# Nanobody design against a PadR domain

The target is the transcription regulator PadR N-terminal domain-containing protein.

Target sequence: MYFPTSSALIEFLILAVLEQGDSYGYEISQTIKLIANIKESTLYPILKKLEGNSFLTTYSREFQGRMRKYYSLTNGGIEQLLTLKDEWALYTDTINGIIEGSIRHDKN

Starting nanobody, numbered sequentially along the chain: EVQLVESGGGLVQAGGSLRLSCVASGIILSKYSMAWYRQPPGNERDWVATIRDDKEYYADSVKGRFTVSRDNAKNTLYLQMNSLEPEDTATYYCWDQGHKIWGQGTLVTVSS

Folding the sequences together gives this model.
């Protein structure tokens, strides 16, 4: 990708994935890789950070004879996701306005 | 002047219902999230519900009992509260996330 993807954006995308339903680390990583060249060694610390901030919780469930760790949004995670959605909307609207020439800084 | 003004609070028996209103003046409610928060006596402000576009989001403690909505023509955010419990006792605040503005609050007391 020409534009780099920050860790803050990856955190936002993880929360957005989990809005669609509980998920596990490998499945989350596959979605993030659509926009970012991210390694598992980078993803799992970010998941731990989000859990440490109480934005998500974990539980284990049997899948195909093995225990798999799932991630779920908390109330705090939903609240953070909604904050980031609004910040993203403002960010992209401002960028697009500058690109289109409809937003400029006034000078006196 | 820009402000959010909540109304509709009061004393209600457990199991009862109230409808809160939040009227915006000096601004138009944006496409950004509009939310309800509550502050129980002696505690921090807690998130209750958010509406963003046509999507509604609820804290676990109020799911199925509370409904957030808005009427853009009236520039008003609503919170319908059903099956009220004593634990719902709090001052309820309206939050416009896009403009970063709080309302003054309206007190809800749920007695057993």

All structures and outcomes here come from computer prediction, and real binding may differ.

## CDR1 and CDR2

Round 1. What does Y32R/R52Y do? Binder Tyr32 rests on target Asp86 and Ala89. Binder Arg52 forms a salt bridge with target Asp86, lies against Lys85 and hydrogen-bonds to its backbone.

Prediction: The effect is strongly negative, with no reliable placement on the target. A rigid ring may fit poorly at position 52, but either swap could be responsible.

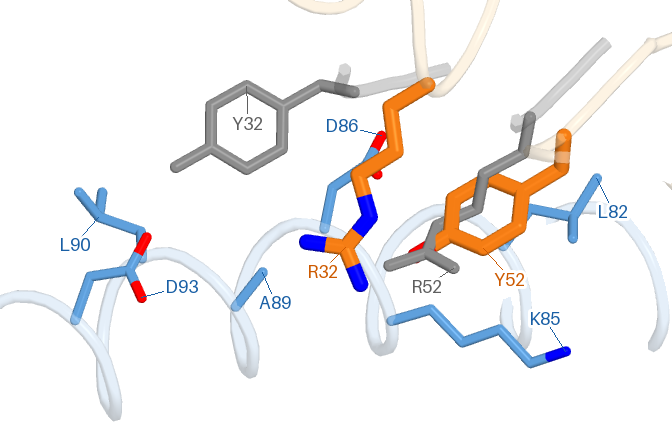
Y32R/R52Y near target Lys85, Asp86, Ala89 and Asp93, with old side chains gray, new ones orange and target residues blue. These views use one predicted model apiece and draw its polar contacts as dashes; the text counts only contacts that most of the models share.

Round 2. What about A59H? In CDR2, binder Ala59 only grazes target Asn75.

Prediction: The variant is superior by the score and becomes the best design so far. His59 packs against target Asn75 and hydrogen-bonds to it. That added reach and polarity probably outweigh binder Gln97 losing contact with target Thr83.

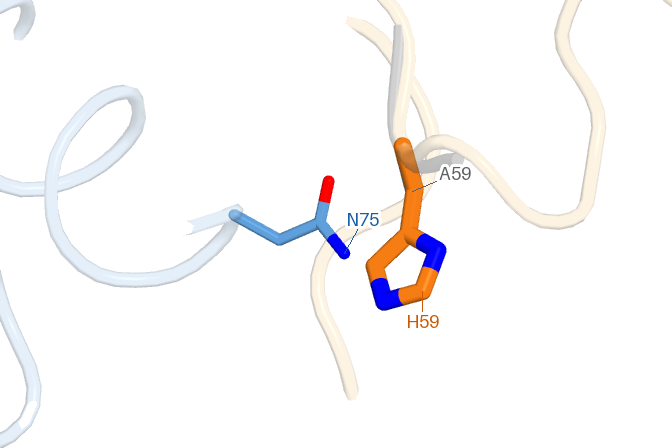
A59H beside target Asn75.

Round 3. How does K31N/Y32R fare? Binder Lys31 forms a salt bridge with target Asp93, while Tyr32 lies on target Asp86 and Ala89.

Prediction: The score is about level, so neither swap is kept. Asn31 makes no lasting contact, but Arg32 touches target Asp86 and takes over the bridge to Asp93, which may compensate.

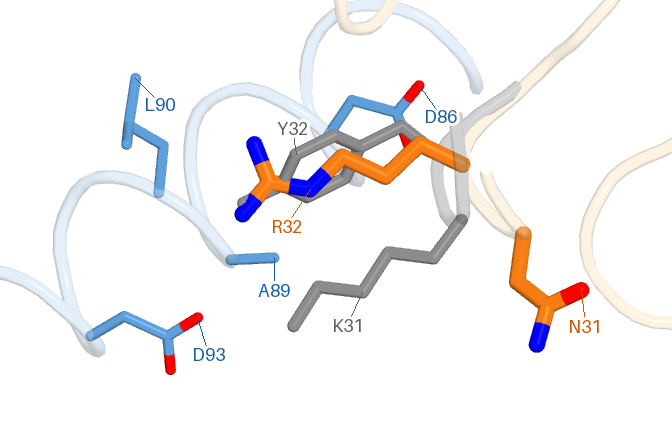
K31N/Y32R near target Asp86, Ala89 and Asp93.

## Around target Glu19, Ile78 and Leu82

Round 4. What follows from R52Y/Y57F? Binder Arg52 engages target Lys85 and Asp86. Binder Tyr57 hydrogen-bonds to target Glu19 and Lys85 and covers Ile78 and Leu82.

Prediction: This pair is far inferior by the score, and the complex is uncertain. The swaps remove both a positive charge and a hydrogen-bonding hydroxyl, and their costs cannot be separated.

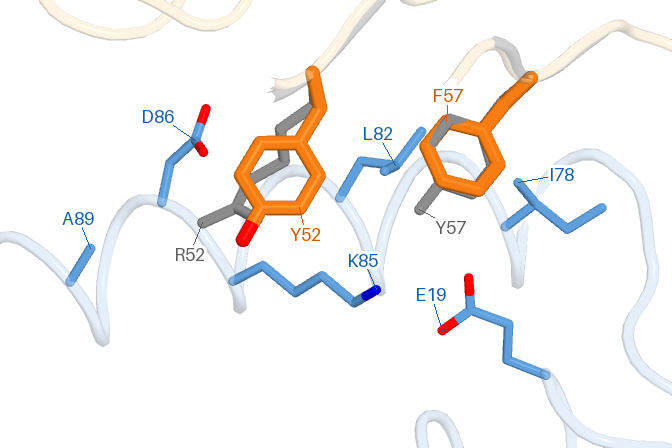
R52Y/Y57F laid onto the earlier pose, near target Glu19, Leu82, Lys85 and Asp86.

Round 5. And S33A/Y57F? Binder Ser33 hydrogen-bonds to target Asp86 through both backbone and side chain, while Tyr57 bonds to target Glu19 and Lys85.

Prediction: A large negative effect results, without a dependable pose. Both positions lose a hydroxyl. Y57F also features in round 4, which casts suspicion on it without isolating it.

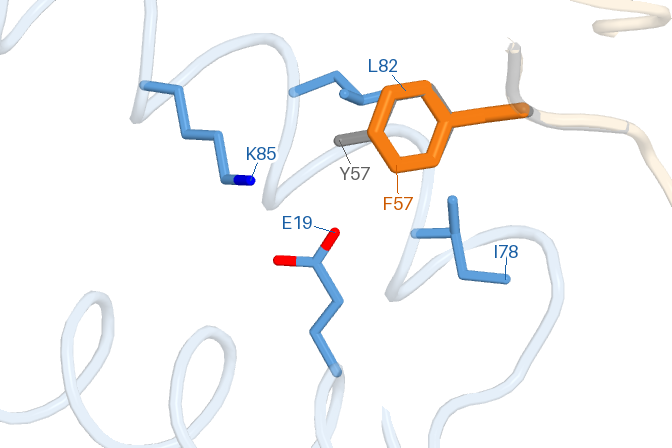
Y57F laid onto the earlier pose, near target Glu19, Ile78, Leu82 and Lys85.

Round 6. What does Y57M do alone? Binder Tyr57 sets its ring on target Ile78 and Leu82 and its hydroxyl toward Glu19 and Lys85.

Prediction: By the score it is far inferior, and no clear pose emerges. Methionine is hydrophobic but lacks the flat ring and hydroxyl, so an oily side chain alone seems insufficient.

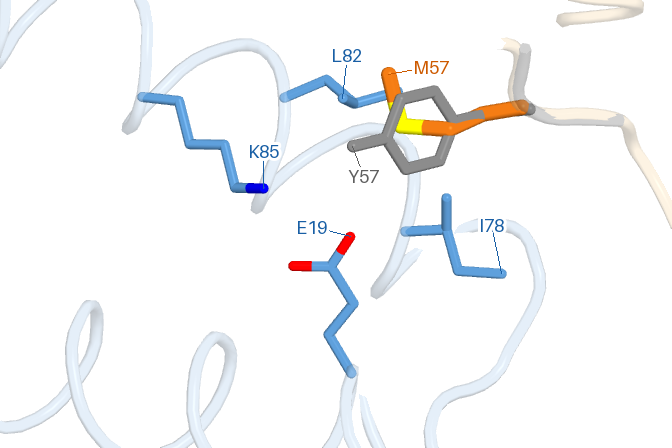
Y57M laid onto the earlier pose, near target Glu19, Ile78, Leu82 and Lys85.

Round 7. What happens with K55S/K100I? Binder Lys55 in CDR2 and Lys100 in CDR3 form salt bridges with target Glu19 and Glu87, respectively.

Prediction: The effect is sharply negative, leaving the nanobody's position in doubt. Losing positive charge against an acidic surface is a plausible cause, though either lysine could matter more.

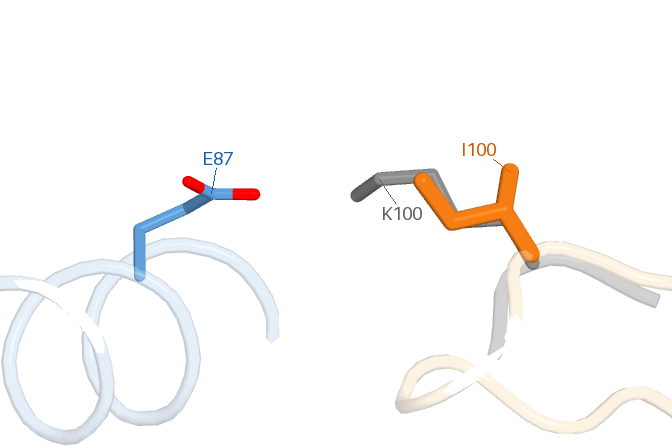
K100I laid onto the earlier pose, beside target Glu87.

Round 8. How about K55D/Y57V? Binder Lys55 and Tyr57 both engage target Glu19, and the tyrosine also contacts Ile78, Leu82 and Lys85.

Prediction: The variant is far inferior by the score and has no trustworthy pose. Aspartate may repel target Glu19, and valine may be too short to replace the ring. A59H remains the only swap carried forward.

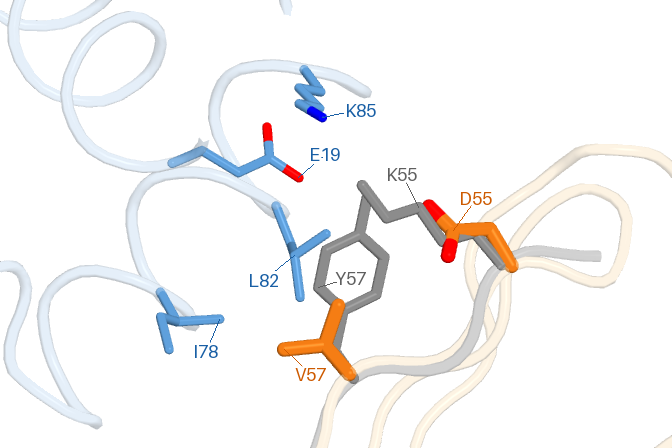
K55D/Y57V laid onto the earlier pose, near target Glu19, Ile78, Leu82 and Lys85.

## Around target Asp86

Round 9. What does S33G/Q97N change? Binder Ser33 and Gln97, the latter in CDR3, both hydrogen-bond to target Asp86. Gln97 also bonds to the backbone of target Leu82.

Prediction: The effect is roughly neutral, and the pair is set aside. Gly33 retains the backbone bond to target Asp86, while Asn97 touches and hydrogen-bonds to the same residue. The serine hydroxyl appears dispensable in this combination.

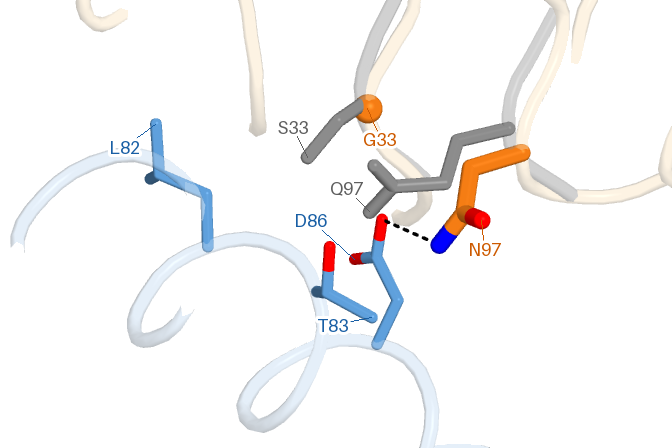
S33G/Q97N near target Leu82, Thr83 and Asp86.

Round 10. What does Y32R do by itself? Binder Tyr32 lies against target Asp86 and Ala89.

Prediction: The score hardly moves, and tyrosine stays. Arg32 rests on target Ala89, while the binder loses Lys31's bridge to Asp93 and Ser33's backbone bond to Asp86. These losses do not explain the level result, but it points to R52Y as the likelier problem in round 1.

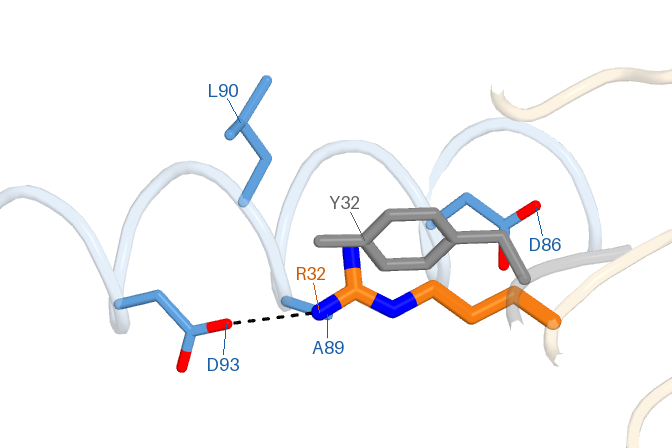
Y32R near target Asp86, Ala89, Leu90 and Asp93.

Round 11. What comes of R52N/Q97G? Binder Arg52 contacts target Lys85 and forms a salt bridge with Asp86. Binder Gln97 bonds to target Asp86 and the Leu82 backbone.

Prediction: The effect is positive, and both swaps join the best design so far. Asn52 and Gly97 only brush the target. However, binder Tyr32 gains hydrogen bonds to target Asp93 and the Leu90 backbone, and Tyr57 now packs against target Glu19. Shorter side chains may let the tyrosines settle closer, though neither swap can be credited alone.

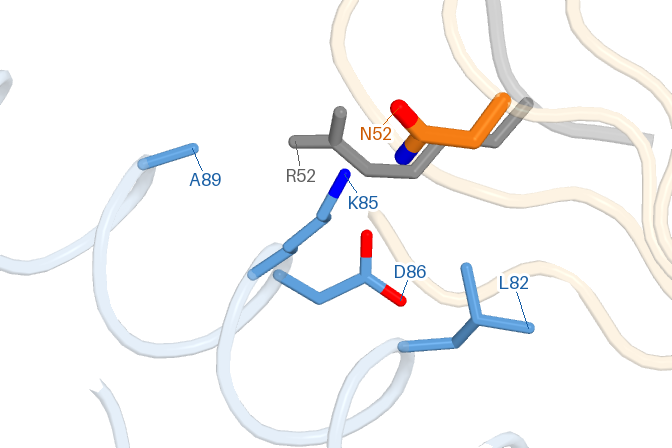
R52N near target Leu82, Lys85, Asp86 and Ala89.

## CDR1 and the neighboring loops

Round 12. What about M34I/G98R? Neither binder Met34 in CDR1 nor Gly98 in CDR3 touches the target consistently.

Prediction: The pair is superior by the score and is carried forward. The new residues make no lasting target contact either. Elsewhere, binder Lys31 meets target Ala89, Tyr32 bonds to the Ala89 backbone and Asn52 packs on Leu82, while Trp47 leaves Asn75. The cause may be indirect, such as altered loop shape or added positive charge.

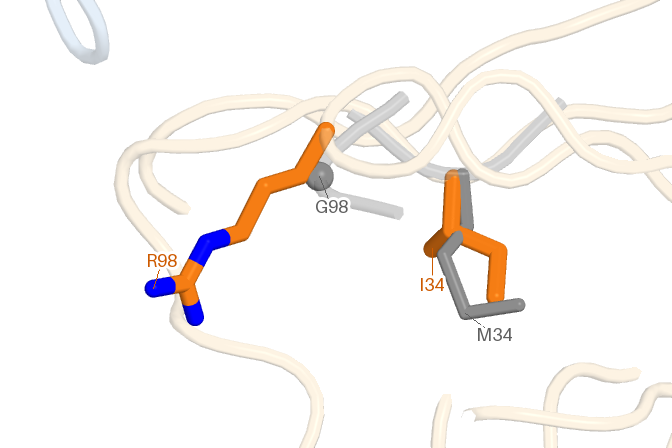
M34I/G98R, with no target residue close enough to be drawn.

Round 13. How does Y32E fare? Binder Tyr32 now covers target Asp86, Ala89 and Leu90, and hydrogen-bonds to Asp93 and the backbones of Ala89 and Leu90.

Prediction: The effect is strongly negative, with no convincing pose. Glutamate probably suffers repulsion from target Asp86 and Asp93, which would fit the earlier tolerance of arginine here.

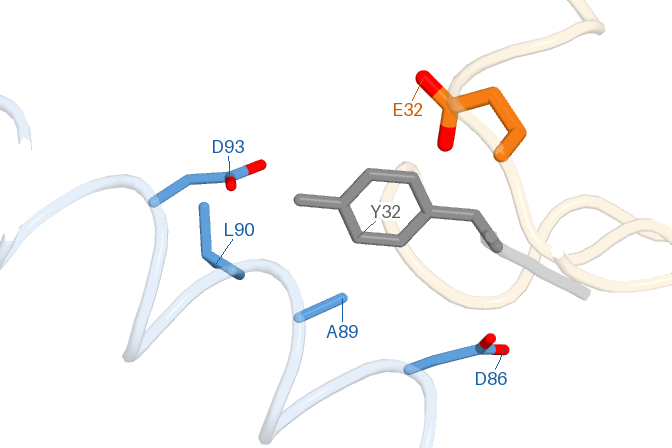
Y32E near target Asp86, Ala89, Leu90 and Asp93.

Round 14. And Y32L/Y57N? Binder Tyr32 spans the target helix from Asp86 to Asp93, while Tyr57 contacts target Glu19, Ile78 and Leu82.

Prediction: This variant is far inferior by the score, and its placement is unresolved. Leucine offers no side-chain hydrogen bond and asparagine little hydrophobic surface. Given round 6, losing Tyr57 might be enough.

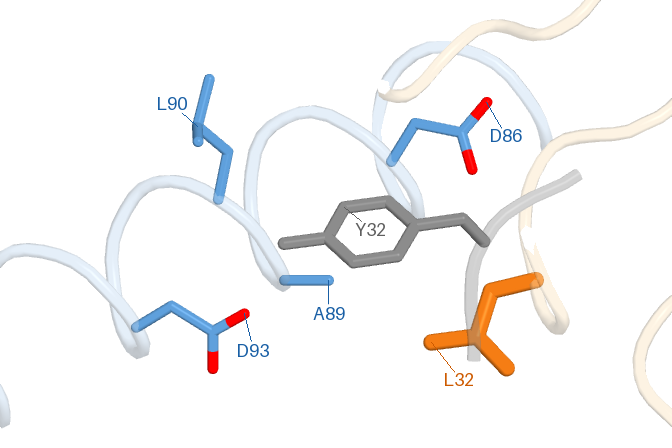
Y32L laid onto the earlier pose, near target Asp86, Ala89, Leu90 and Asp93.

Round 15. What does S33K do? Binder Ser33 hydrogen-bonds to target Asp86 with its backbone and hydroxyl.

Prediction: The effect is heavily negative, and no reliable complex forms in the model. Lysine's charge complements aspartate, but its length probably does not fit so close to the helix.

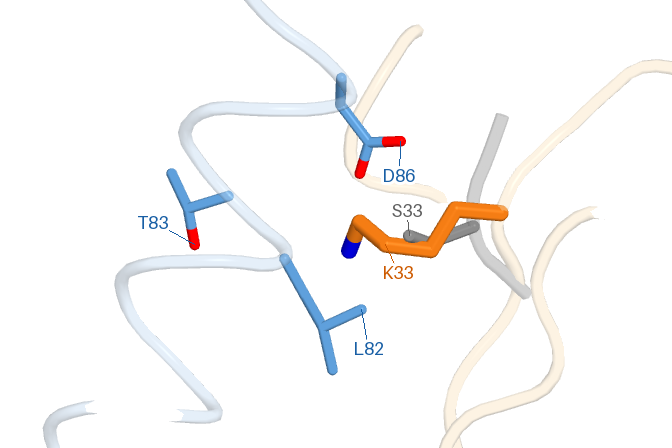
S33K laid onto the earlier pose, near target Leu82, Thr83 and Asp86.

Round 16. What about S33I? It replaces the same binder serine, a hydrogen-bond partner of target Asp86.

Prediction: The score shows it to be far inferior. Ile33 presses on target Lys85 and Asp86 without the hydrogen bonds. Binder Lys31 loses target Ala89 and Asp93, and Tyr32 loses Asp86, while binder Arg98 reaches Ala89, Leu90 and Asp93. The branched side chain seems to displace CDR1, and the new contacts do not compensate.

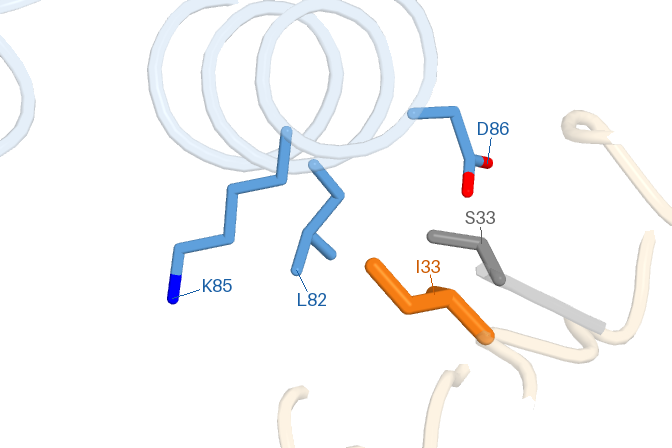
S33I near target Leu82, Lys85 and Asp86.

Round 17. What follows from K31N/K100N? Binder Lys31 touches target Ala89 and pairs with Asp93, while Lys100 pairs with target Glu87.

Prediction: The effect is negative, so both lysines stay. Neither asparagine holds a target contact. Binder Tyr37 also loses its hydrogen bond to target Glu79, and Trp47 its packing on Leu82. The missing salt bridges probably contribute, in unknown shares.

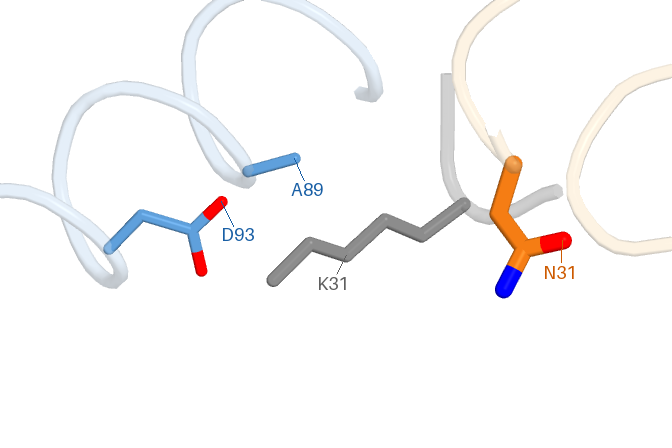
K31N near target Ala89 and Asp93.

Round 18. How does N52M fare? Binder Asn52 rests on target Leu82 and hydrogen-bonds to Asp86.

Prediction: The two designs are comparable by the score, and asparagine stays. Met52 packs against target Lys85 and Asp86. Binder Trp47 regains target Asn75, while Lys31 leaves Ala89. New packing may offset the lost hydrogen bond.

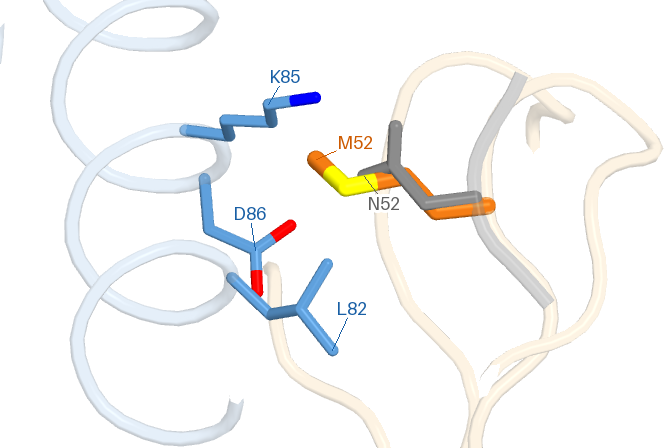
N52M near target Leu82, Lys85 and Asp86.

## The whole interface

The best design overall comes from round 12 and carries M34I/R52N/A59H/Q97G/G98R. It is far superior to the start by the score, and its interface is predicted with confidence.

Final sequence: EVQLVESGGGLVQAGGSLRLSCVASGIILSKYSIAWYRQPPGNERDWVATINDDKEYYHDSVKGRFTVSRDNAKNTLYLQMNSLEPEDTATYYCWDGRHKIWGQGTLVTVSS

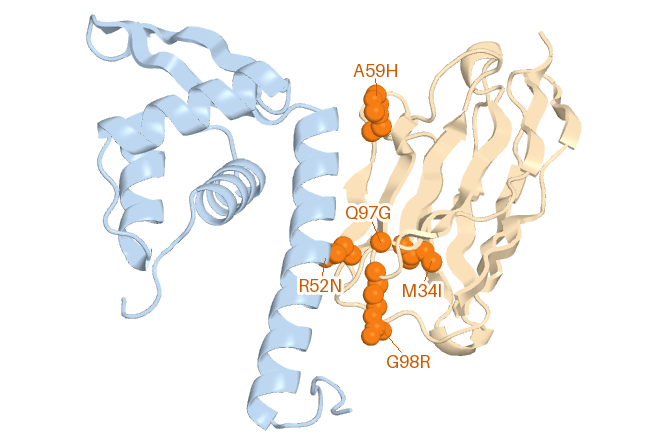
The final complex, with the target pale blue, the binder pale orange and side chains that differ from the start as orange spheres.

The predictions favor a binder that covers target Ile78 and Leu82 with hydrophobic surface and offers hydrogen-bond donors or positive charges to the surrounding acids. Binder Tyr57 does both, and every variant replacing it fares far worse. Trp47 and Thr50 add packing, Tyr37 bonds to target Glu79, and His59 and the Asp60 backbone engage target Asn75.

Farther along the target, they favor tyrosine at binder position 32, although arginine is tolerated in an earlier design. Position 33 suits a small residue whose backbone can reach target Asp86. Position 52 accepts asparagine or methionine, and Asn52 with Gly97 outperforms the original longer pair. Binder Lys31 and Lys100 complement target Asp93 and Glu87, though neither is tested alone.

The predictions argue against replacing binder Tyr57, putting an acid at position 32, crowding position 33 or removing interface lysines in pairs. Tyrosine at position 52 is also suspect, although it only appears alongside other swaps.